# Fitting a nanobody to a Clostridium DUF4325 protein

A site built largely from loops poses a mixed chemical problem. Nonpolar side chains lie among charged groups and exposed backbone, so a binder must cover the oily patches while compensating any polar group it takes out of water. Here a nanobody meets such a surface on a DUF4325 domain-containing protein from Clostridium.

Target sequence: MKIEKINVLCKYSINIEKNKFIIKGDGLFSKEDAEDYIKIFQNAIKTTDVKDLILIIDNGQFRMSFPDTKSFYENVCNAYINAEFKEKYIIMPENDIAKIQIRKNADRIFDYIKVISDINVIE

Starting nanobody: DVQLVESGGGLVQPGGSLRLSCAASGDISNIVINGWYRQAPGKQRELVATIDFRGNIDYADSVKGRFTISRDNAKNTVYLQMNSLRPEDTAVYYCNALKAIRAYKFRDYWGQGTLVTVSS

Predicted structure:
Amino acid sequence: MKIEKINVLCKYSINIEKNKFIIKGDGLFSKEDAEDYIKIFQNAIKTTDVKDLILIIDNGQFRMSFPDTKSFYENVCNAYINAEFKEKYIIMPENDIAKIQIRKNADRIFDYIKVISDINVIE
Amino acid sequence: DVQLVESGGGLVQPGGSLRLSCAASGDISNIVINGWYRQAPGKQRELVATIDFRGNIDYADSVKGRFTISRDNAKNTVYLQMNSLRPEDTAVYYCNALKAIRAYKFRDYWGQGTLVTVSS
Repeated sequence: MKIEKINVLCKYSINIEKNKFIIKGDGLFSKEDAEDYIKIFQNAIKTTDVKDLILIIDNGQFRMSFPDTKSFYENVCNAYINAEFKEKYIIMPENDIAKIQIRKNADRIFDYIKVISDINVIE
Repeated sequence: DVQLVESGGGLVQPGGSLRLSCAASGDISNIVINGWYRQAPGKQRELVATIDFRGNIDYADSVKGRFTISRDNAKNTVYLQMNSLRPEDTAVYYCNALKAIRAYKFRDYWGQGTLVTVSS
């Protein structure tokens, strides 16, 4: 399965390869982009048997979100934490501001999801 | 191609106020978010406040109700009004502008920083 959306300021994709459920979000997300993303993610985990899949959240090129997306972080964190994947990993963004915003708005995710440097460290 | 100059920092007693300014010059087209960040000695830089091109605003929880970000588009200047200052607000304050270069690609611009010291 592969889902991809390209907007003016962001693109995101969901791609299932072998045993990995890979989410990639690049660029700057509006409130509308974030709401659409949550709906697409929730539908994907509802229609896919994810219990044997490894969740990879690839934020490498993520530039973060507009100020009006604070509720998006809480909803996304809950969706990631509650989804019943076999294992869950996150790749932190390269950009320092994106790191700061994740730490501010989504810090609790690190109690549940392990940080990795790239997808290749996972079998 | 964007230059940011902060001003307004200084020494102030607890409970006092300061107003920081960040004047932008150069090719300021397609700036989509302006922000204020701060870094205290030995600490990581943290977000203080952001304002986007639509006027939506986010604040750090530690400054809500005390600090106000605003923007004057005619002067290409972003302000941070800091009221009820506390010693823990002591830091170098940096302004930032996020410029959209092309579809989903961006560039950050930073000022050189202005020191705010809150002590009796």

All structures and effects on binding are computed estimates, presumably reasonable but not measured. Residues are numbered sequentially along each chain, without an antibody numbering scheme. Each design is made from, and compared with, the current lead, meaning the best design so far.

## 1. F53Y

Binder F53, in CDR2, rests against target F66. If F53Y is made, binding is likely to be comparable to that of the starting nanobody, which remains the current lead. Tyrosine keeps the F66 contact, suggesting that either ring serves and the hydroxyl adds little.

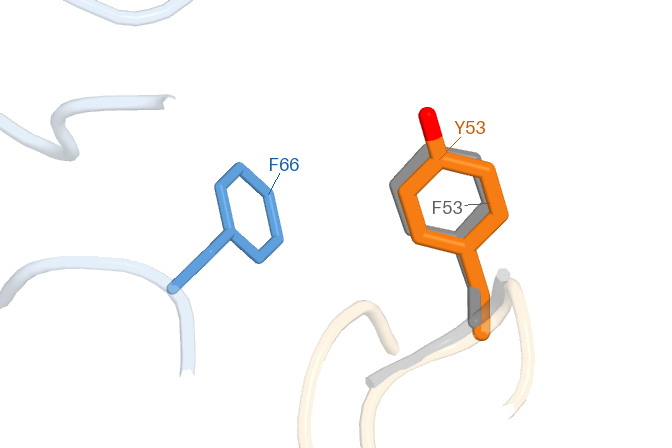
F53Y beside target F66, with the old side chain in gray, the new one in orange and the target in blue. Here and below, any dashes link polar atoms that lie close in one sampled model; the text goes by what most predictions agree on, which may be fewer bonds.

## 2. D108S

Binder D108, in CDR3, forms a salt bridge with target R63 and a hydrogen bond to target N95. Set against the current lead, the D108S variant is predicted to bind more weakly, and it is dropped. The serine cannot be placed reliably. Short and neutral, it probably cannot replace a carboxylate paired with arginine.

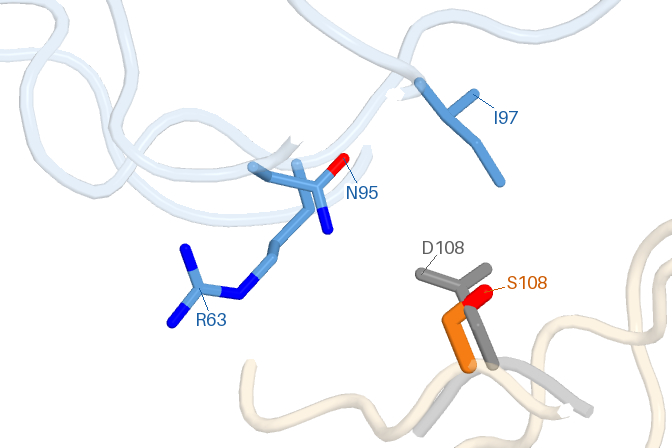
D108S with target R63, N95 and I97.

## 3. D58N

Binder D58, in CDR2, lies against target P67 and forms a salt bridge with target K104. After D58N, the binder is expected to hold the target more tightly, and this design becomes the current lead.

Asparagine keeps the P67 contact but gives up the salt bridge, and the pose shifts. In the binder's framework, Y37 gains a hydrogen bond to target R63, Q44 replaces Y37 against target I100, and L47 moves from target K104 to F66. Binder I33 leaves F66. Removing the charge may free the nanobody to settle where its contacts are better overall.

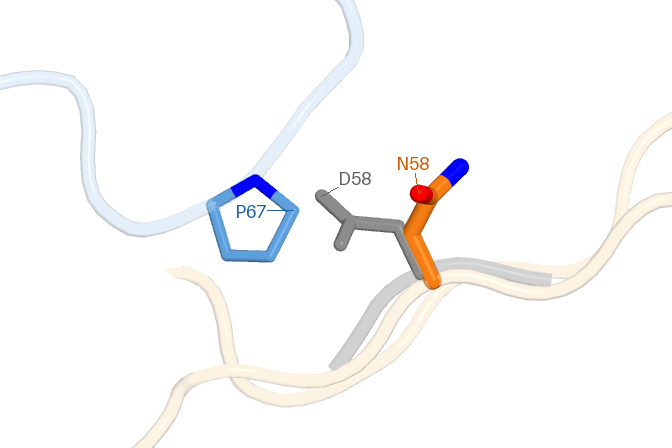
D58N near target P67, with the old binder laid onto the new pose.

## 4. Y104D

In the current lead, Y104 of CDR3 nestles against target L9, C10, K11 and D26. It hydrogen-bonds to the backbone of target N7, while its own backbone bonds to that of target G27. Assessed for binding, Y104D is computed to be far weaker than the current lead and is discarded. No dependable pose emerges. Loss of the ring is a plausible cause, perhaps compounded by placing a negative charge near target D26.

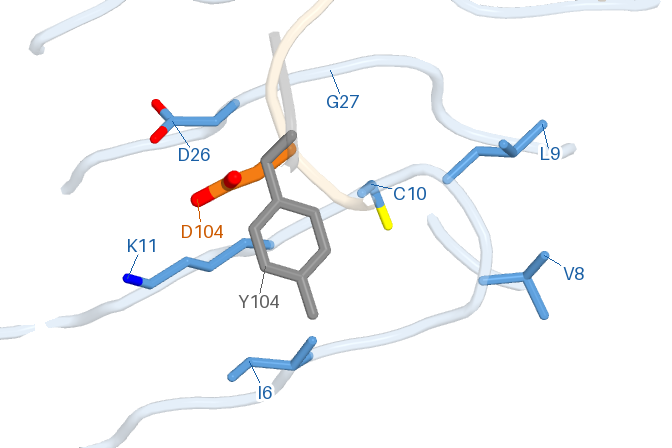
Y104D with target residues including L9, C10, K11 and D26.

## 5. Y104W

Y104W puts a larger ring system where the binder's tyrosine meets target L9 through K11 and the N7 backbone. For this mutation the prediction is looser binding, so tyrosine stays. Tryptophan retains the packing partners and adds target I6, but lacks the hydrogen bonds to N7 and G27. Extra surface apparently does not make up for a poorer polar fit.

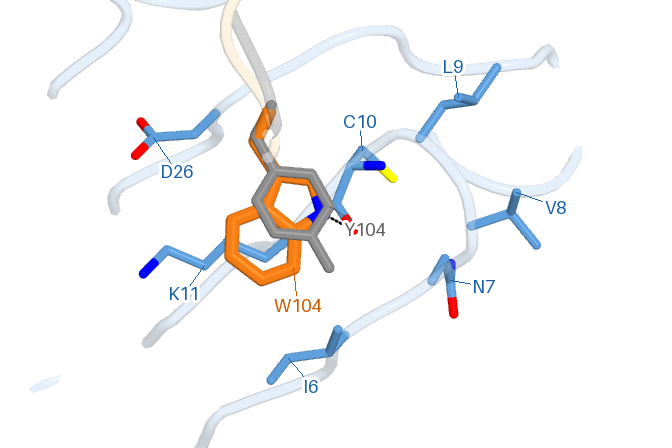
Y104W alongside target I6 through K11 and D26.

## 6. D108G

This mutation removes the binder side chain that links target R63 and N95. If D108G is made, binding is likely to be far poorer, and the current lead stands. Glycine makes no lasting contact with the target. The hydrogen bonds from binder Y37 to R63 and binder Y104 to target G27 also disappear, and gains elsewhere, such as a bond from binder K105 to target Q61, do not compensate. As with serine, the missing carboxylate is the likely cause.

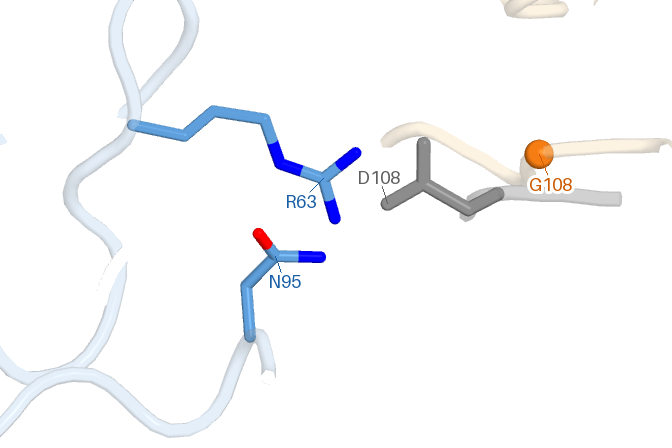
D108G with target R63 and N95.

## 7. I33L

Binder I33, in CDR1, touches target L28 and S65. The I33L variant and the current lead are predicted to bind about equally, so isoleucine is retained. Leucine touches the same residues. Binder V32 and F53 reach target L9, and binder T50 bonds to the S65 backbone, while binder Y104 loses its backbone bond to target G27. The position seems to accept either branching pattern.

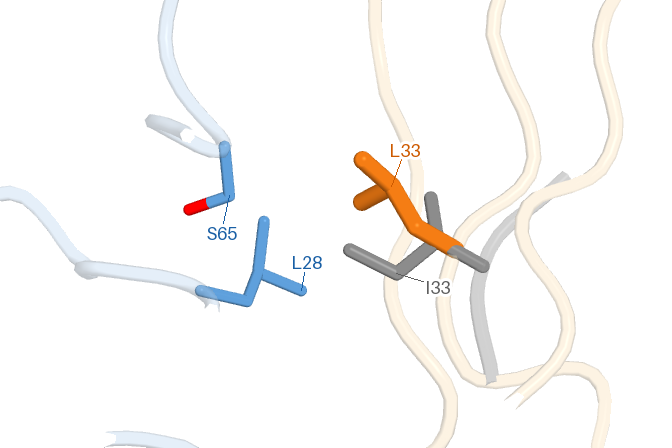
I33L with target L28 and S65.

## 8. F106I

The ring of binder F106, in CDR3, covers target L9, G27 and L28. After F106I, the modelled grip is looser than that of the current lead, and the mutation is set aside. Isoleucine contacts target L28 and R63, with a backbone hydrogen bond to R63, but leaves L9 and G27. The pose shifts, breaking the bond from binder Y37 to R63 and parting binder Q44 from target I100. A flat ring probably spans this patch better than a compact, branched chain.

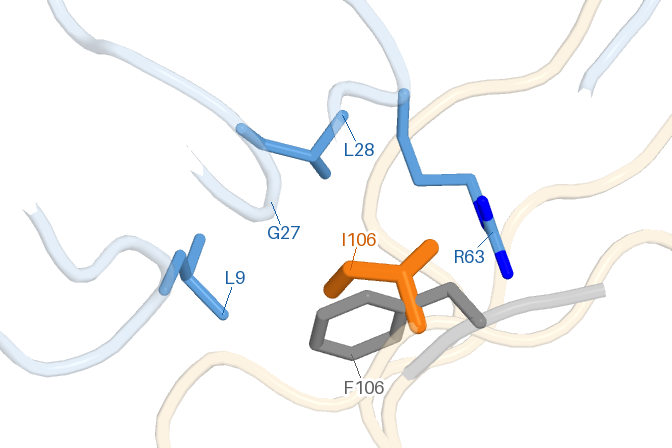
F106I with target L9, G27, L28 and R63.

## 9. Y104T

Y104T keeps a hydroxyl but removes the binder ring that lies along target L9, C10, K11 and D26. In the computed assessment, the variant binds far less strongly than the current lead and is not kept. Its pose is uncertain, so the explanation rests on chemistry: threonine holds its hydroxyl close to the main chain, probably too close to reach the target N7 backbone.

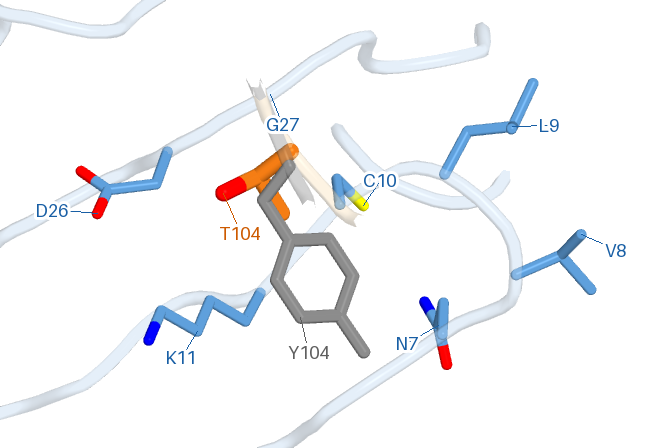
Y104T with target N7 through K11, D26 and G27.

## 10. K105Y

Binder K105, in CDR3, only grazes target Q61. As for K105Y, predicted binding is much like that of the current lead, which stays in place. Tyrosine makes fuller contact with Q61, while neighbouring binder Y104 loses its backbone bond to target G27. These changes may cancel, or neither may matter much.

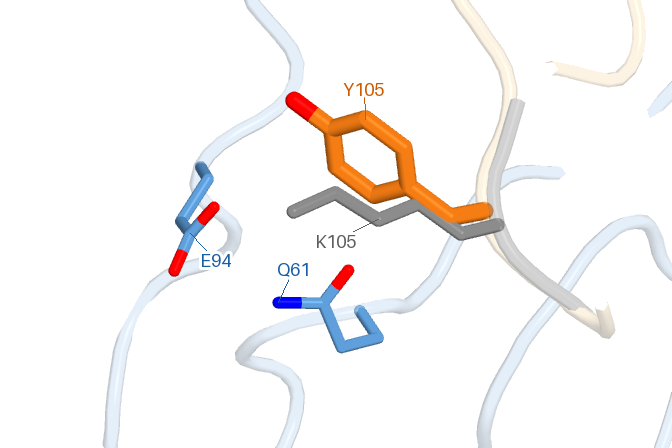
K105Y with target Q61 and E94.

## 11. Y104A

Here a methyl group replaces the binder side chain that reaches target N7, L9, C10, K11 and D26. If Y104A is made, binding is likely to be poorer, so the current lead is unchanged. Alanine merely brushes target L9 and G27. Binder V32 gains contact with L9 and binder N58 with target F66, but these appear insufficient to replace the ring and its hydrogen bonding.

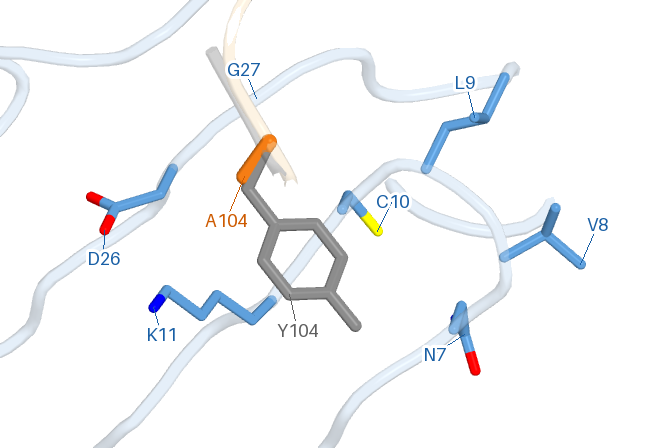
Y104A with target N7 through K11, D26 and G27.

## 12. Y104H

Y104H offers a smaller, polar ring in place of the binder tyrosine that spans from target N7 to D26. Compared with the current lead, the variant is expected to bind more weakly, and it is dropped. Histidine hydrogen-bonds to the backbone of target N7 and C10 and lies against L9 through K11, but loses D26 and G27. Satisfying the backbone seems insufficient without tyrosine's size and shape.

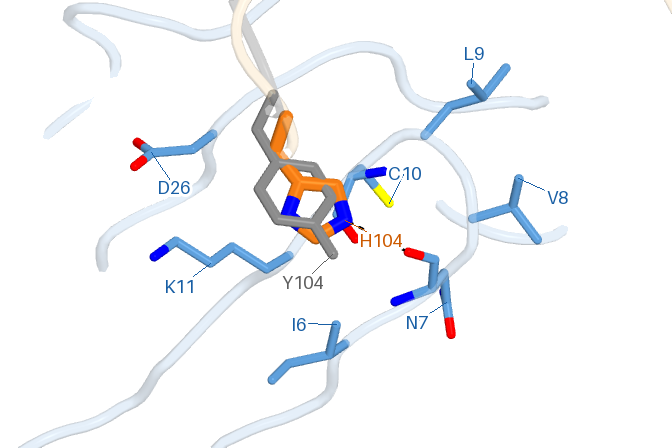
Y104H alongside target I6 through K11 and D26.

## 13. Y104N

This mutation substitutes a short amide for the binder ring beside target L9 through K11. After Y104N, the binder is predicted to hold on far more loosely than the current lead, and tyrosine again stays. No reliable arrangement is found. Asparagine, aspartate and threonine all fare worse than alanine, perhaps because a short polar group loses the packing and also sheds water without finding a partner.

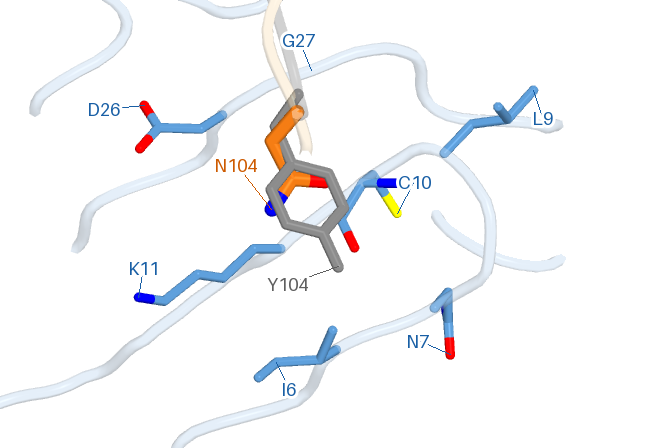
Y104N with target residues including N7, L9, C10, K11 and D26.

## 14. L98V

Binder L98, near the start of CDR3, leans on target L28. When its binding is modelled, the L98V variant binds more strongly than the current lead and takes its place, carrying D58N with it.

Valine still touches L28. Binder F53 gains contact with target L9, while binder D61 loses its packing against target D68 and binder Y104 its backbone bond to target G27. The shorter side chain may let the surrounding loops seat more comfortably, though the contacts do not clearly explain the gain.

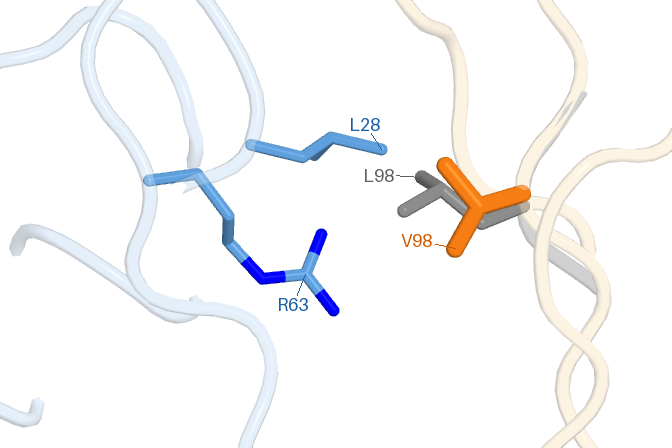
L98V with target L28 and R63.

## 15. Y104F

Binder Y104 still bonds to the target N7 backbone and touches target L9, C10, K11 and D26. Y104F removes only its hydroxyl. For this mutation, the expectation is looser binding, and it is not adopted. Phenylalanine keeps L9 through K11 but loses N7 and D26. Among other rearrangements, binder E46 gains a salt bridge with target K104 and binder Y37 loses its bond to target R63. The comparison suggests that the hydroxyl contributes beyond what the ring supplies.

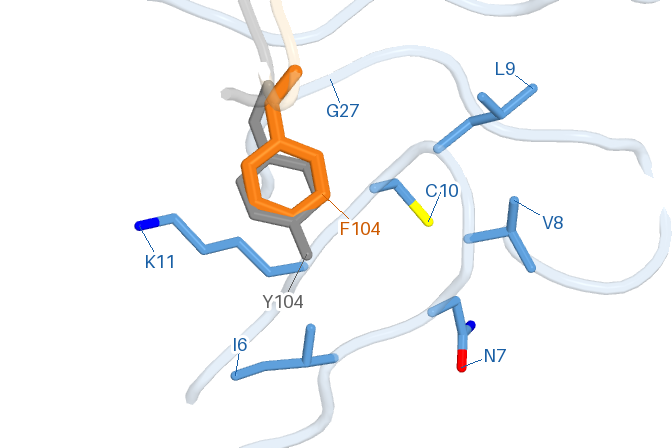
Y104F with target I6 through K11 and G27.

## 16. F106P

Binder F106 continues to lie across target L9, G27 and L28. If F106P is made, binding is likely to be far poorer, so phenylalanine is retained. Proline touches target G27, L28 and R63 but, like isoleucine, misses L9. That shared loss may explain both results, with proline's constrained backbone perhaps adding a further cost.

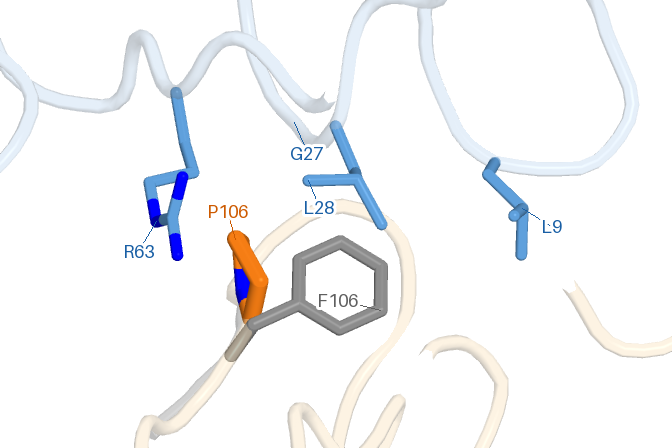
F106P with target L9, G27, L28 and R63.

## 17. K105T

In the current lead, binder K105 rests against target Q61. Side by side, the K105T variant and the current lead have about the same predicted binding, and lysine stays. Threonine makes only glancing contact with Q61. Together with the tyrosine result, this suggests that neither the positive charge nor close contact with Q61 matters much.

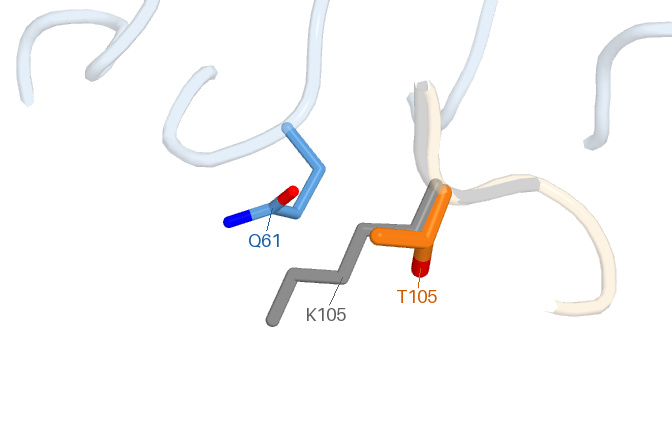
K105T beside target Q61.

## 18. F53Y

Binder F53, originally beside target F66, now contacts target V8 and L9. After F53Y, the binder is expected to hold on about as tightly as the current lead, and the mutation is not carried forward. Tyrosine keeps L9 and loses V8. The added hydroxyl appears tolerated but unhelpful in both settings.

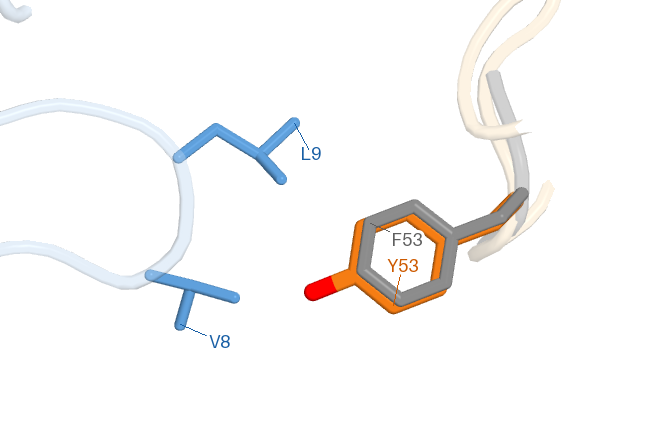
F53Y with target V8 and L9.

## What this target wants from a binder

The best design is D58N/L98V. It is predicted to bind far better than the starting nanobody, with moderate confidence in the modelled interface.

Final sequence: DVQLVESGGGLVQPGGSLRLSCAASGDISNIVINGWYRQAPGKQRELVATIDFRGNINYADSVKGRFTISRDNAKNTVYLQMNSLRPEDTAVYYCNAVKAIRAYKFRDYWGQGTLVTVSS

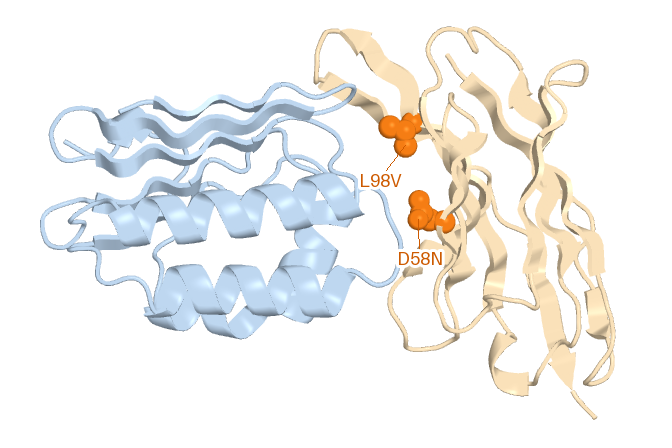
The final complex, with the target in pale blue, the binder in pale orange and the side chains changed by D58N/L98V as orange spheres.

The predictions favor an interface carried by binder positions 104, 106 and 108 in CDR3. Position 104 is best served by tyrosine, which combines a ring against target L9 through K11 and D26 with a hydrogen bond to the N7 backbone. Position 106 favors phenylalanine across target L9, G27 and L28, and position 108 favors aspartate facing target R63 and N95.

Around these anchors, the binder does better with neutral asparagine at 58, beside target P67, and compact valine at 98, against target L28. Its framework residues Y37, Q44, L47 and W110 also contact the target, though their importance is untested. Binder positions 33, 53 and 105 tolerate the substitutions tried without clear benefit.

The predictions argue most strongly against short polar side chains at binder position 104, proline at 106 and glycine at 108. Even other aromatic rings fall short at 104, where this target appears to reward packing and hydrogen bonding supplied by the same side chain.